Reading a nanobody interface one swap at a time

The target is a domain annotated as polyketide cyclase / dehydrase and lipid transport, and the binder is a nanobody, a single antibody domain that grips with three loops, CDR1 to CDR3.

Target sequence: MIAQRIHPPRSDDAKTSDNRLAVETTVAYLALPAPTLVARPDAVHVIVADSDDLGRWLYHLGGEVHRGPHTDDAALWTLRTETPVRGDGSKVAVRVHATVVDGDAVLVDVRRAVANV
Starting nanobody sequence: QVQLVESGGGLVQAGGSLRLSCTASGYDSSLILIAWYRQAPGKERELVAAIYALGSTDYADSVKGRFTISRDNTKNTVSLQMDSLKPEDTAVYYCNANVMNDGTVRASRFWGQGTQVTVSS

The predicted pose of the binder on its target:
Amino acid sequence: MIAQRIHPPRSDDAKTSDNRLAVETTVAYLALPAPTLVARPDAVHVIVADSDDLGRWLYHLGGEVHRGPHTDDAALWTLRTETPVRGDGSKVAVRVHATVVDGDAVLVDVRRAVANV
Amino acid sequence: QVQLVESGGGLVQAGGSLRLSCTASGYDSSLILIAWYRQAPGKERELVAAIYALGSTDYADSVKGRFTISRDNTKNTVSLQMDSLKPEDTAVYYCNANVMNDGTVRASRFWGQGTQVTVSS
Repeated sequence: MIAQRIHPPRSDDAKTSDNRLAVETTVAYLALPAPTLVARPDAVHVIVADSDDLGRWLYHLGGEVHRGPHTDDAALWTLRTETPVRGDGSKVAVRVHATVVDGDAVLVDVRRAVANV
Repeated sequence: QVQLVESGGGLVQAGGSLRLSCTASGYDSSLILIAWYRQAPGKERELVAAIYALGSTDYADSVKGRFTISRDNTKNTVSLQMDSLKPEDTAVYYCNANVMNDGTVRASRFWGQGTQVTVSS
């Protein structure tokens, strides 16, 4: 059996810096909206202006969108996604957050419309 | 629950135009985006164009300047106007919606059945 040299775990500060760079690179390559970016050891959080910007992240990277608690005609929506696979085989978790106001782009209620005619 | 129905596919000569439509039916859903994808035989499904809840749009580089996505909220319809068609645009075109249903905490993804577009040389 041949022992291989194992790369030691990186510190939280080093993980945070690497995560920020990975996401900044992804943002630049895909021209994604990232007005506020908060890097952490476990994920990078991106705060975007609206649901269209969150949709752009979903369009390019996929993932799952979750809706938080509804407060005062709005809710915080969070996309859970990740960077593309990097050269070392790793990915960085990304959380994209937008406040979404009620009533924007609601699909037509076909059942209600038929009942009212 | 959202249902999607595509129409407008067909056979057209290169340089011609087609207009695809995707009509959504359902209620109690907030839109995230509606997108057109296409898949040619032996190839992976690829994103063509997207329109977002507030009206922004995005296009694949291969169709920019030739295709236009638009939405008619009164009919719950998204259209893809395809001009200057090329044989490499030949594919099955799929409509896809990402929506947040009322009463749920997780968005849902819905697909149409697809419509064939064939561009002859």

Residues are numbered sequentially along each chain as shown, so the nanobody numbers may differ from standard antibody schemes. Every structure here is a computed model, and so is every effect described: nobody has measured binding, and whether any of these nanobodies binds in reality is unknown.

The site on the target has three parts. A helical stretch and the loop before it offer Asp50, Asp52, Gly55, Arg56, Leu58 and Tyr59, a mix of charge and greasy surface. Next to it, strands present Val65, His66, Arg67 and Trp77. A loop from Asp104 to Arg111 supplies Ala105, Leu107 and Val108 along with exposed backbone. In the starting model, the nanobody's CDR1 lies against the loop and Trp77, CDR2 covers the helical stretch, and CDR3 runs beside the strand holding Val65 and Arg67. Each mutant below is compared with the parent, meaning the best design so far.

The first swap is S30A, in CDR1. In the parent, the small polar Ser30 packs against the target's Trp77. Predicted affinity stays level, and the parent is kept. Ala30 still rests on Trp77. Elsewhere, the nanobody's Arg106 gains a salt bridge with target Glu64, while Ser29 loses its packing on Leu107 and Asn76 its hydrogen bond to the backbone of Val108. The likely reason for the tie is that the serine hydroxyl has no polar partner here to lose.

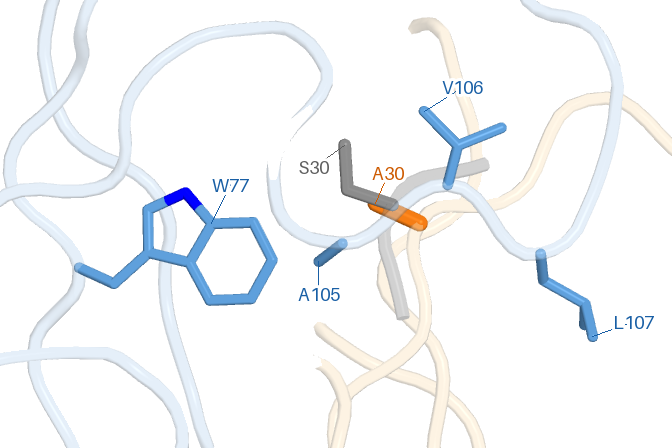
Close-up of S30A, with the old side chain in gray, the new one in orange and the target's Trp77, Ala105, Val106 and Leu107 in blue. Dashes in these pictures mark polar contacts in a single prediction; the discussion ignores those that don't recur across predictions.

Next comes S56N, in CDR2. Ser56 touches the target's Asp52 in several ways: a hydrogen bond from its backbone, another from its side chain, and some packing. The modelled interface is essentially unchanged, so the parent stands. Asn56 keeps both hydrogen bonds but not the packing, and Ser29 again loses Leu107. Asparagine is also small and polar, which probably explains why it substitutes so easily.

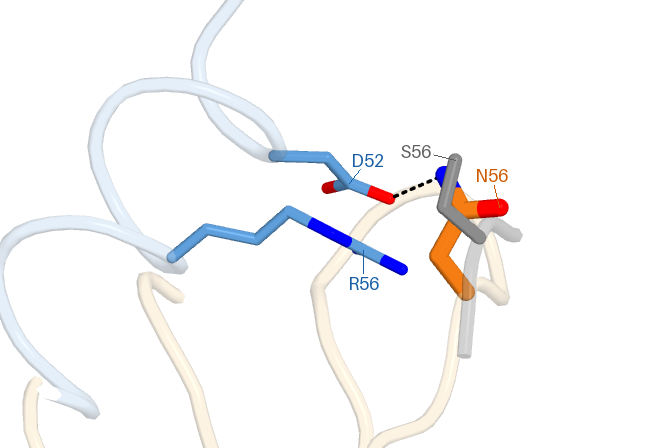
Close-up of S56N, with the target's Asp52 and Arg56.

The third mutant carries Y52R, also in CDR2. Tyr52 lays its aromatic ring among the target's Asp52, Gly55, Arg56 and Tyr59. The modelled interface deteriorates drastically, and the parent is retained. The model no longer places the mutant on the site with any confidence, so there are no new contacts to read. A plausible reason is that arginine gives up the aromatic surface and brings a positive charge close to the target's own Arg56.

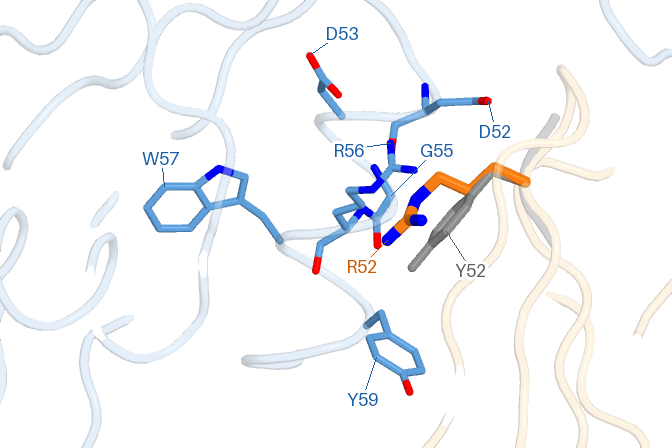
Close-up of Y52R, the variant laid onto the earlier design's pose, with the target's Asp52, Asp53, Gly55, Arg56, Trp57 and Tyr59.

D58P changes the far end of CDR2. Asp58 forms a salt bridge with the target's Arg56. Predicted affinity falls steeply, and the swap is dropped. Once more the model offers no trustworthy placement. Proline cannot carry the negative charge that Arg56 was paired with, which probably contributes, though proline also stiffens the backbone and this mutant cannot separate the two effects.

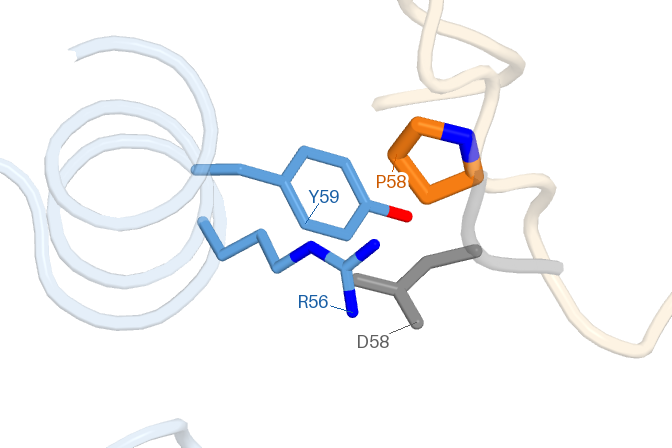
Close-up of D58P, with the target's Arg56 and Tyr59.

In CDR3, R106K trades one positively charged residue for another. Arg106 packs on the target's His66. The result is a tie, and the parent carries on. Lys106 keeps His66 and adds a salt bridge with target Glu64, while Asn76 loses its hydrogen bond to the Val108 backbone. Since the charge is conserved, a similar result is unsurprising; the added salt bridge brings no predicted gain.

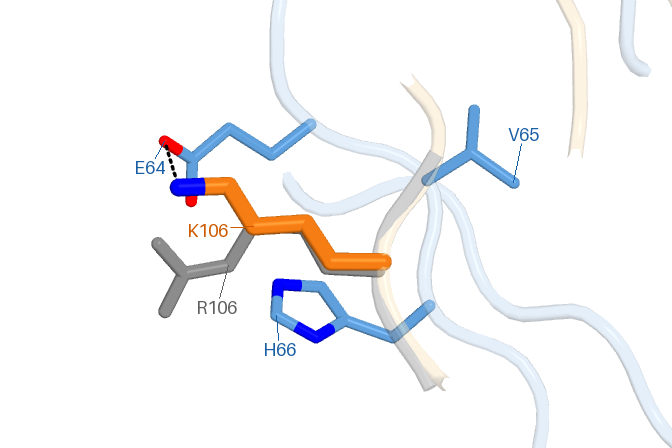
Close-up of R106K, with the target's Glu64, Val65 and His66.

I32L returns to CDR1. Ile32 is buried against the target's Val65 and Trp77. Here the modelled interface deteriorates, and the parent stays. Leu32 touches the same two residues, and the only listed loss is the Asn76 hydrogen bond, which also disappears in mutants that hold level. The contacts therefore do not explain the drop. Leucine matches isoleucine in size and greasiness but not in shape, so a poorer fit is a reasonable guess.

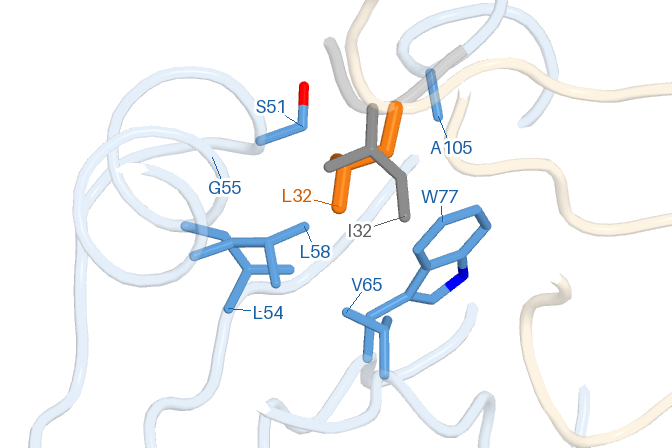
Close-up of I32L, with the target's Ser51, Leu54, Gly55, Leu58, Val65, Trp77 and Ala105.

R109H sits near the end of CDR3, where Arg109 only grazes the target's Leu58 and Gly63. Predicted affinity does not move, and the parent is unchanged. His109 makes no lasting contact with the target, and Ser29 loses its packing on Leu107. The simplest reading is that a side chain contributing so little can be exchanged at little cost.

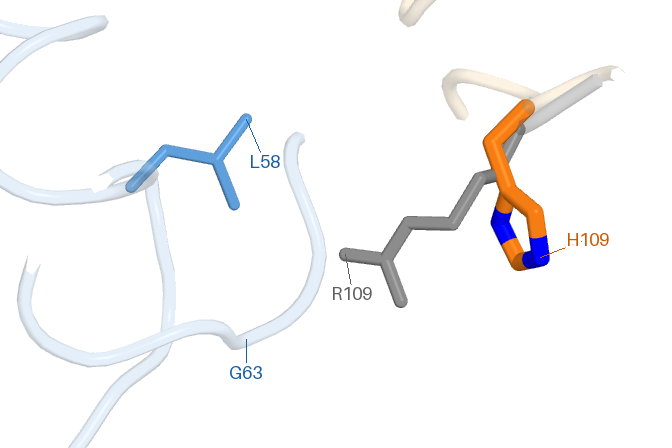
Close-up of R109H, with the target's Leu58 and Gly63.

Y27P is at the start of CDR1. Tyr27 just brushes the target's Asp109. Predicted affinity rises, and this mutant becomes the new parent. Pro27 itself makes only a faint contact with Val108; the changes are in its neighbors. Asp28 gains a hydrogen bond to the backbone of Val110, Ser29 pairs backbone to backbone with Val108, and Leu31 packs on Leu107. In exchange, Ser29's packing on Leu107 and the Asn76 hydrogen bond are gone. Proline restricts the backbone, so it may help hold the loop in a shape that suits these contacts.

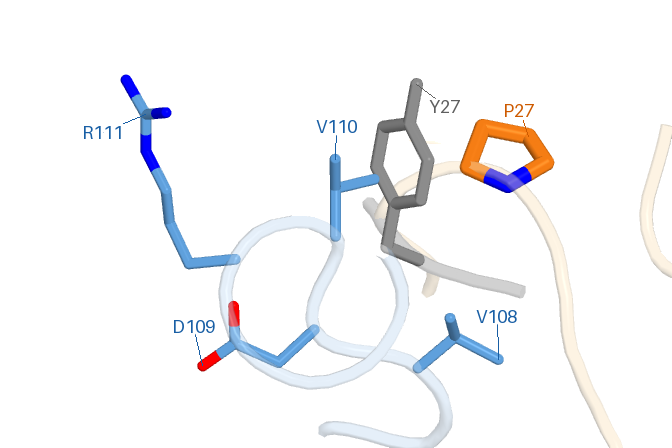
Close-up of Y27P, with the target's Val108, Asp109, Val110 and Arg111.

On this new parent, N101D alters CDR3. Asn101 reaches the target's Arg67 through a backbone hydrogen bond. The modelled interface comes out even, so the parent remains. Asp101 keeps that bond, and neighboring Asp102 adds a backbone hydrogen bond to Arg67. Because the contact runs through the backbone, the identity of the side chain probably matters little.

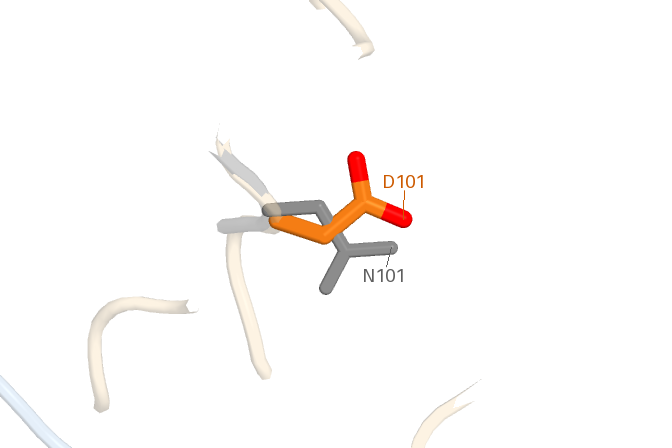
Close-up of N101D; no target residue is close enough to be drawn.

T57W puts a large aromatic residue into CDR2, where Thr57 makes a backbone hydrogen bond to the target's Arg56. No real change in predicted affinity follows, and the parent is kept. Trp57 comes only marginally near Arg56, without the hydrogen bond, and Ser56 loses its packing on Asp52. The bulky ring finds no substantial surface on the target, which may be why its size earns nothing.

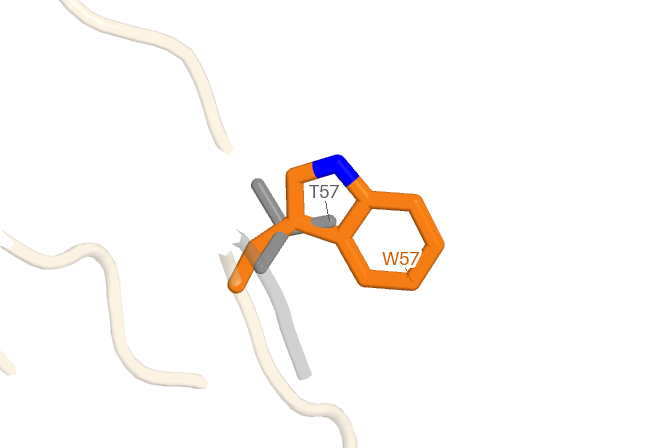
Close-up of T57W; no target residue is close enough to be drawn.

A107G trims a CDR3 residue. Ala107 pairs backbone to backbone with the target's Val65 and also packs on it. The mutant matches the parent, which stays in place. Gly107 preserves the backbone pairing and loses only the packing. The methyl group is small, so its share of the interface is probably small too.

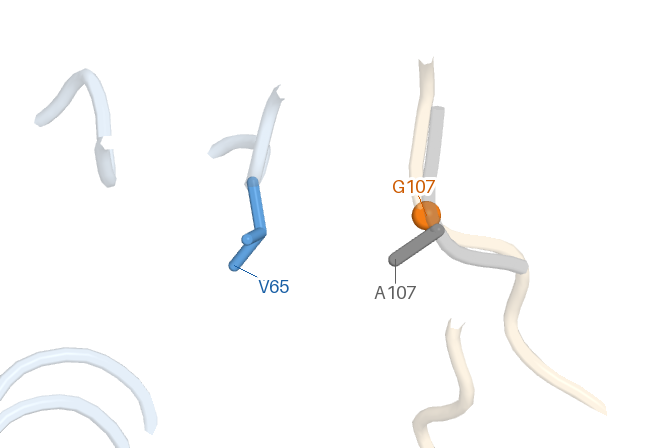
Close-up of A107G, with the target's Val65.

S30D brings a negative charge to CDR1. In the current parent, Ser30 packs on both Trp77 and Ala105 of the target. Predicted affinity is again about equal, and the parent holds. Asp30 keeps both neighbors and forms a salt bridge with Arg67. The opposite charges explain the new contact, but not why it fails to help; perhaps the cost of stripping water from the charges offsets it.

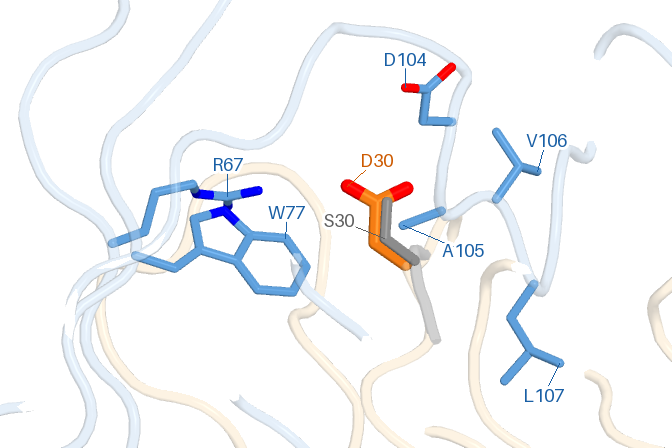
Close-up of S30D, with the target's Arg67, Trp77, Asp104, Ala105, Val106 and Leu107.

G55I fills in a glycine in CDR2. Gly55 gives a backbone hydrogen bond to the target's Asp52. The modelled interface deteriorates, and the swap is not carried forward. Ile55 is left with only a glancing contact with Asp52, and the hydrogen bond is lost. Isoleucine's greasy bulk probably prevents the close approach that glycine allows.

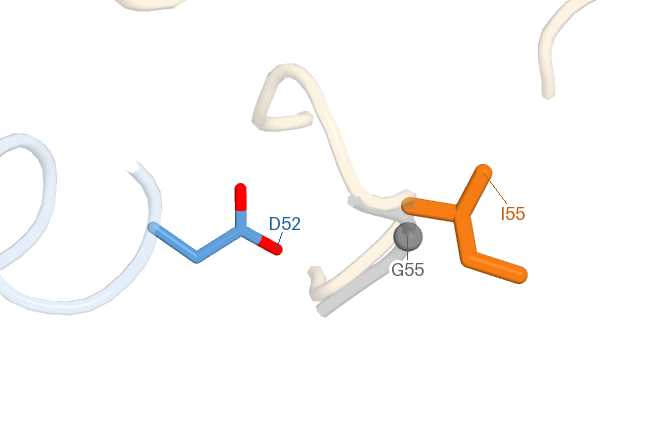
Close-up of G55I, with the target's Asp52.

V105G does the reverse in CDR3, removing a side chain. Val105 pairs backbone to backbone with the target's Arg67. The modelled interface improves, and the mutant becomes the parent. Gly105 retains the pairing, and Asp102 gains a backbone hydrogen bond to Arg67. Against that, Asn101 loses its own bond to Arg67, and Ala50 and Tyr52 lose their packing on Tyr59. This exchange does not clearly account for the gain; glycine's flexibility may let the loop settle better.

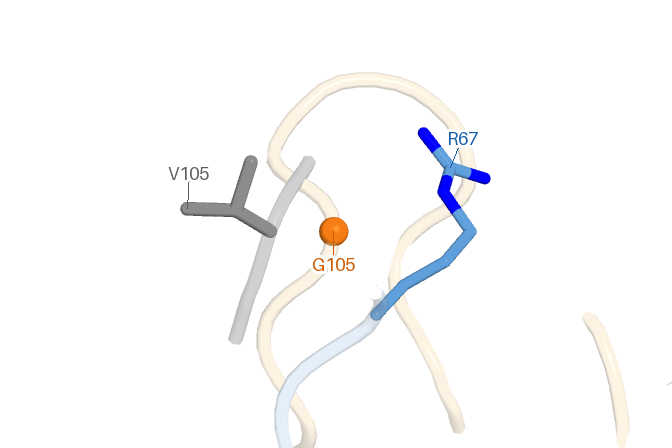
Close-up of V105G, with the target's Arg67.

P27Y puts tyrosine back at position 27, now alongside Gly105. Pro27 has just a light touch on the target's Val108. Predicted affinity falls, and the parent keeps its proline. Tyr27 has no stable contact with the target. Ala24 loses its packing on Leu107, and Asp28 loses its hydrogen bond to the Val110 backbone, along with an unfavorable closeness to Asp109. As before, the effect appears to work through the neighbors, consistent with proline steadying the loop.

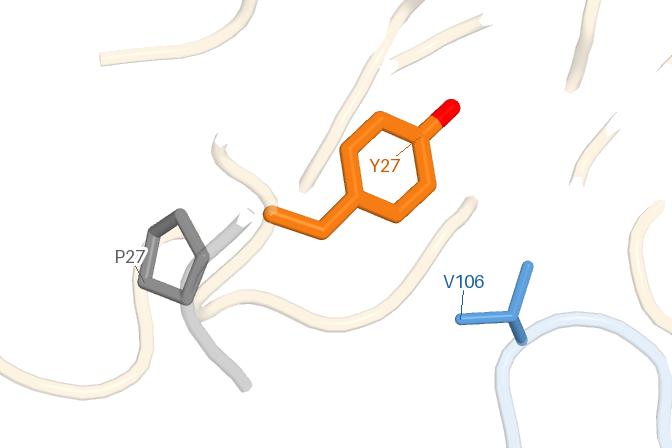
Close-up of P27Y, with the target's Val106.

Y52R is tested again in the new parent, where Tyr52 packs on the target's Asp52, Gly55 and Arg56. The modelled interface collapses, and the parent survives. No reliable placement emerges, so again there are no contacts to compare. The earlier inference still fits: the aromatic ring is lost, and a positive charge arrives beside Arg56.

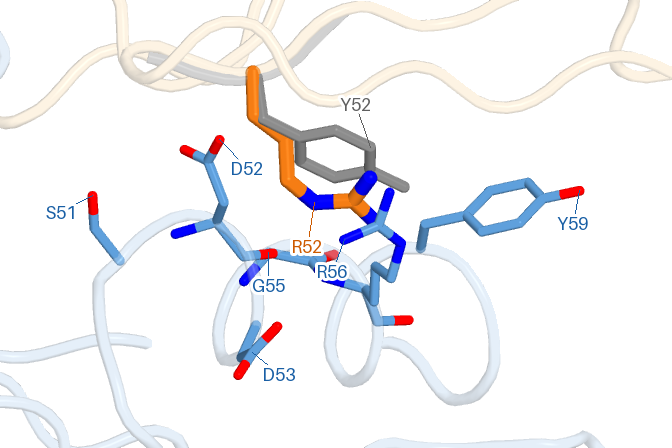
Close-up of Y52R, the variant laid onto the earlier design's pose, with the target's Ser51, Asp52, Asp53, Gly55, Arg56 and Tyr59.

Y52F changes the same residue, with the same starting contacts, but removes only the hydroxyl. Predicted affinity holds steady, and the parent is not replaced. Phe52 keeps the three contacts and also packs on Tyr59, as do Leu33 and Ala50. Ser56 gains a hydrogen bond to Arg56 but loses its packing on Asp52. The aromatic ring, rather than the hydroxyl, seems to be what this spot needs.

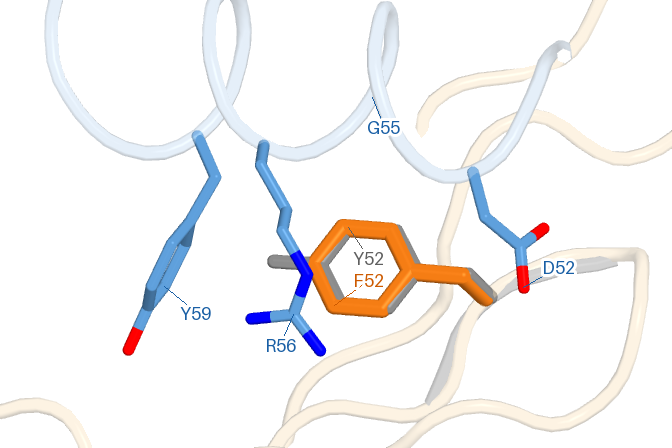
Close-up of Y52F, with the target's Asp52, Gly55, Arg56 and Tyr59.

The overall best design is therefore the parent carrying Y27P and V105G, and its modelled interface is predicted with confidence.

Final nanobody sequence: QVQLVESGGGLVQAGGSLRLSCTASGPDSSLILIAWYRQAPGKERELVAAIYALGSTDYADSVKGRFTISRDNTKNTVSLQMDSLKPEDTAVYYCNANVMNDGTGRASRFWGQGTQVTVSS

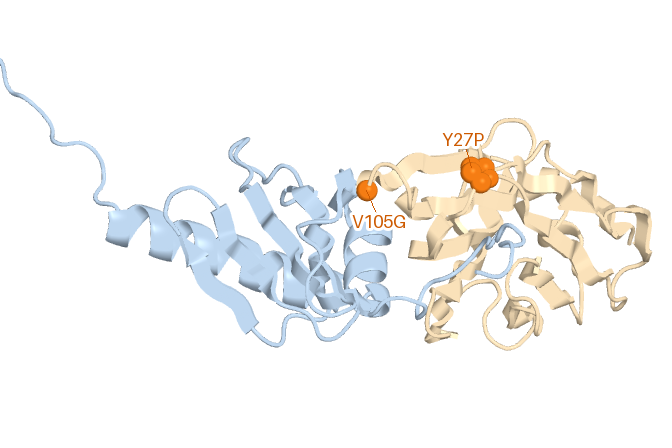
The whole final complex, with the target in pale blue, the binder in pale orange and the side chains that differ from the start as orange spheres.

What does this target want from a binder? On the helical stretch, the predictions favor an aromatic residue at position 52: tyrosine and phenylalanine do equally well, while arginine fails in both parents. Asp58, facing the target's Arg56, looks worth keeping, although proline is the only replacement tried, so charge and backbone effects remain tangled. Position 55 favors glycine, whose backbone reaches Asp52, over bulky isoleucine. At position 56, a small polar residue, serine or asparagine, serves that same aspartate.

Against Val65 and Trp77, position 32 wants a greasy side chain, and isoleucine is preferred to leucine for reasons the contacts do not show. At position 27, proline beats tyrosine in both backgrounds, apparently by helping neighboring residues meet the 107 to 110 loop. At position 105, glycine is favored over valine, though the cause is uncertain. CDR3 meets the target's strand largely through its backbone, which may be why positions 101 and 107 accept the changes tried.

Positions 30, 57, 106 and 109 also tolerate their swaps, so they are reasonable places to adjust other properties, but poor places to expect large predicted gains. The general cautions are to avoid placing positive charge beside Arg56, to avoid bulk where a backbone must come close, and not to assume that one more salt bridge means tighter predicted binding: those gained here with Glu64 and Arg67 bring no predicted advantage.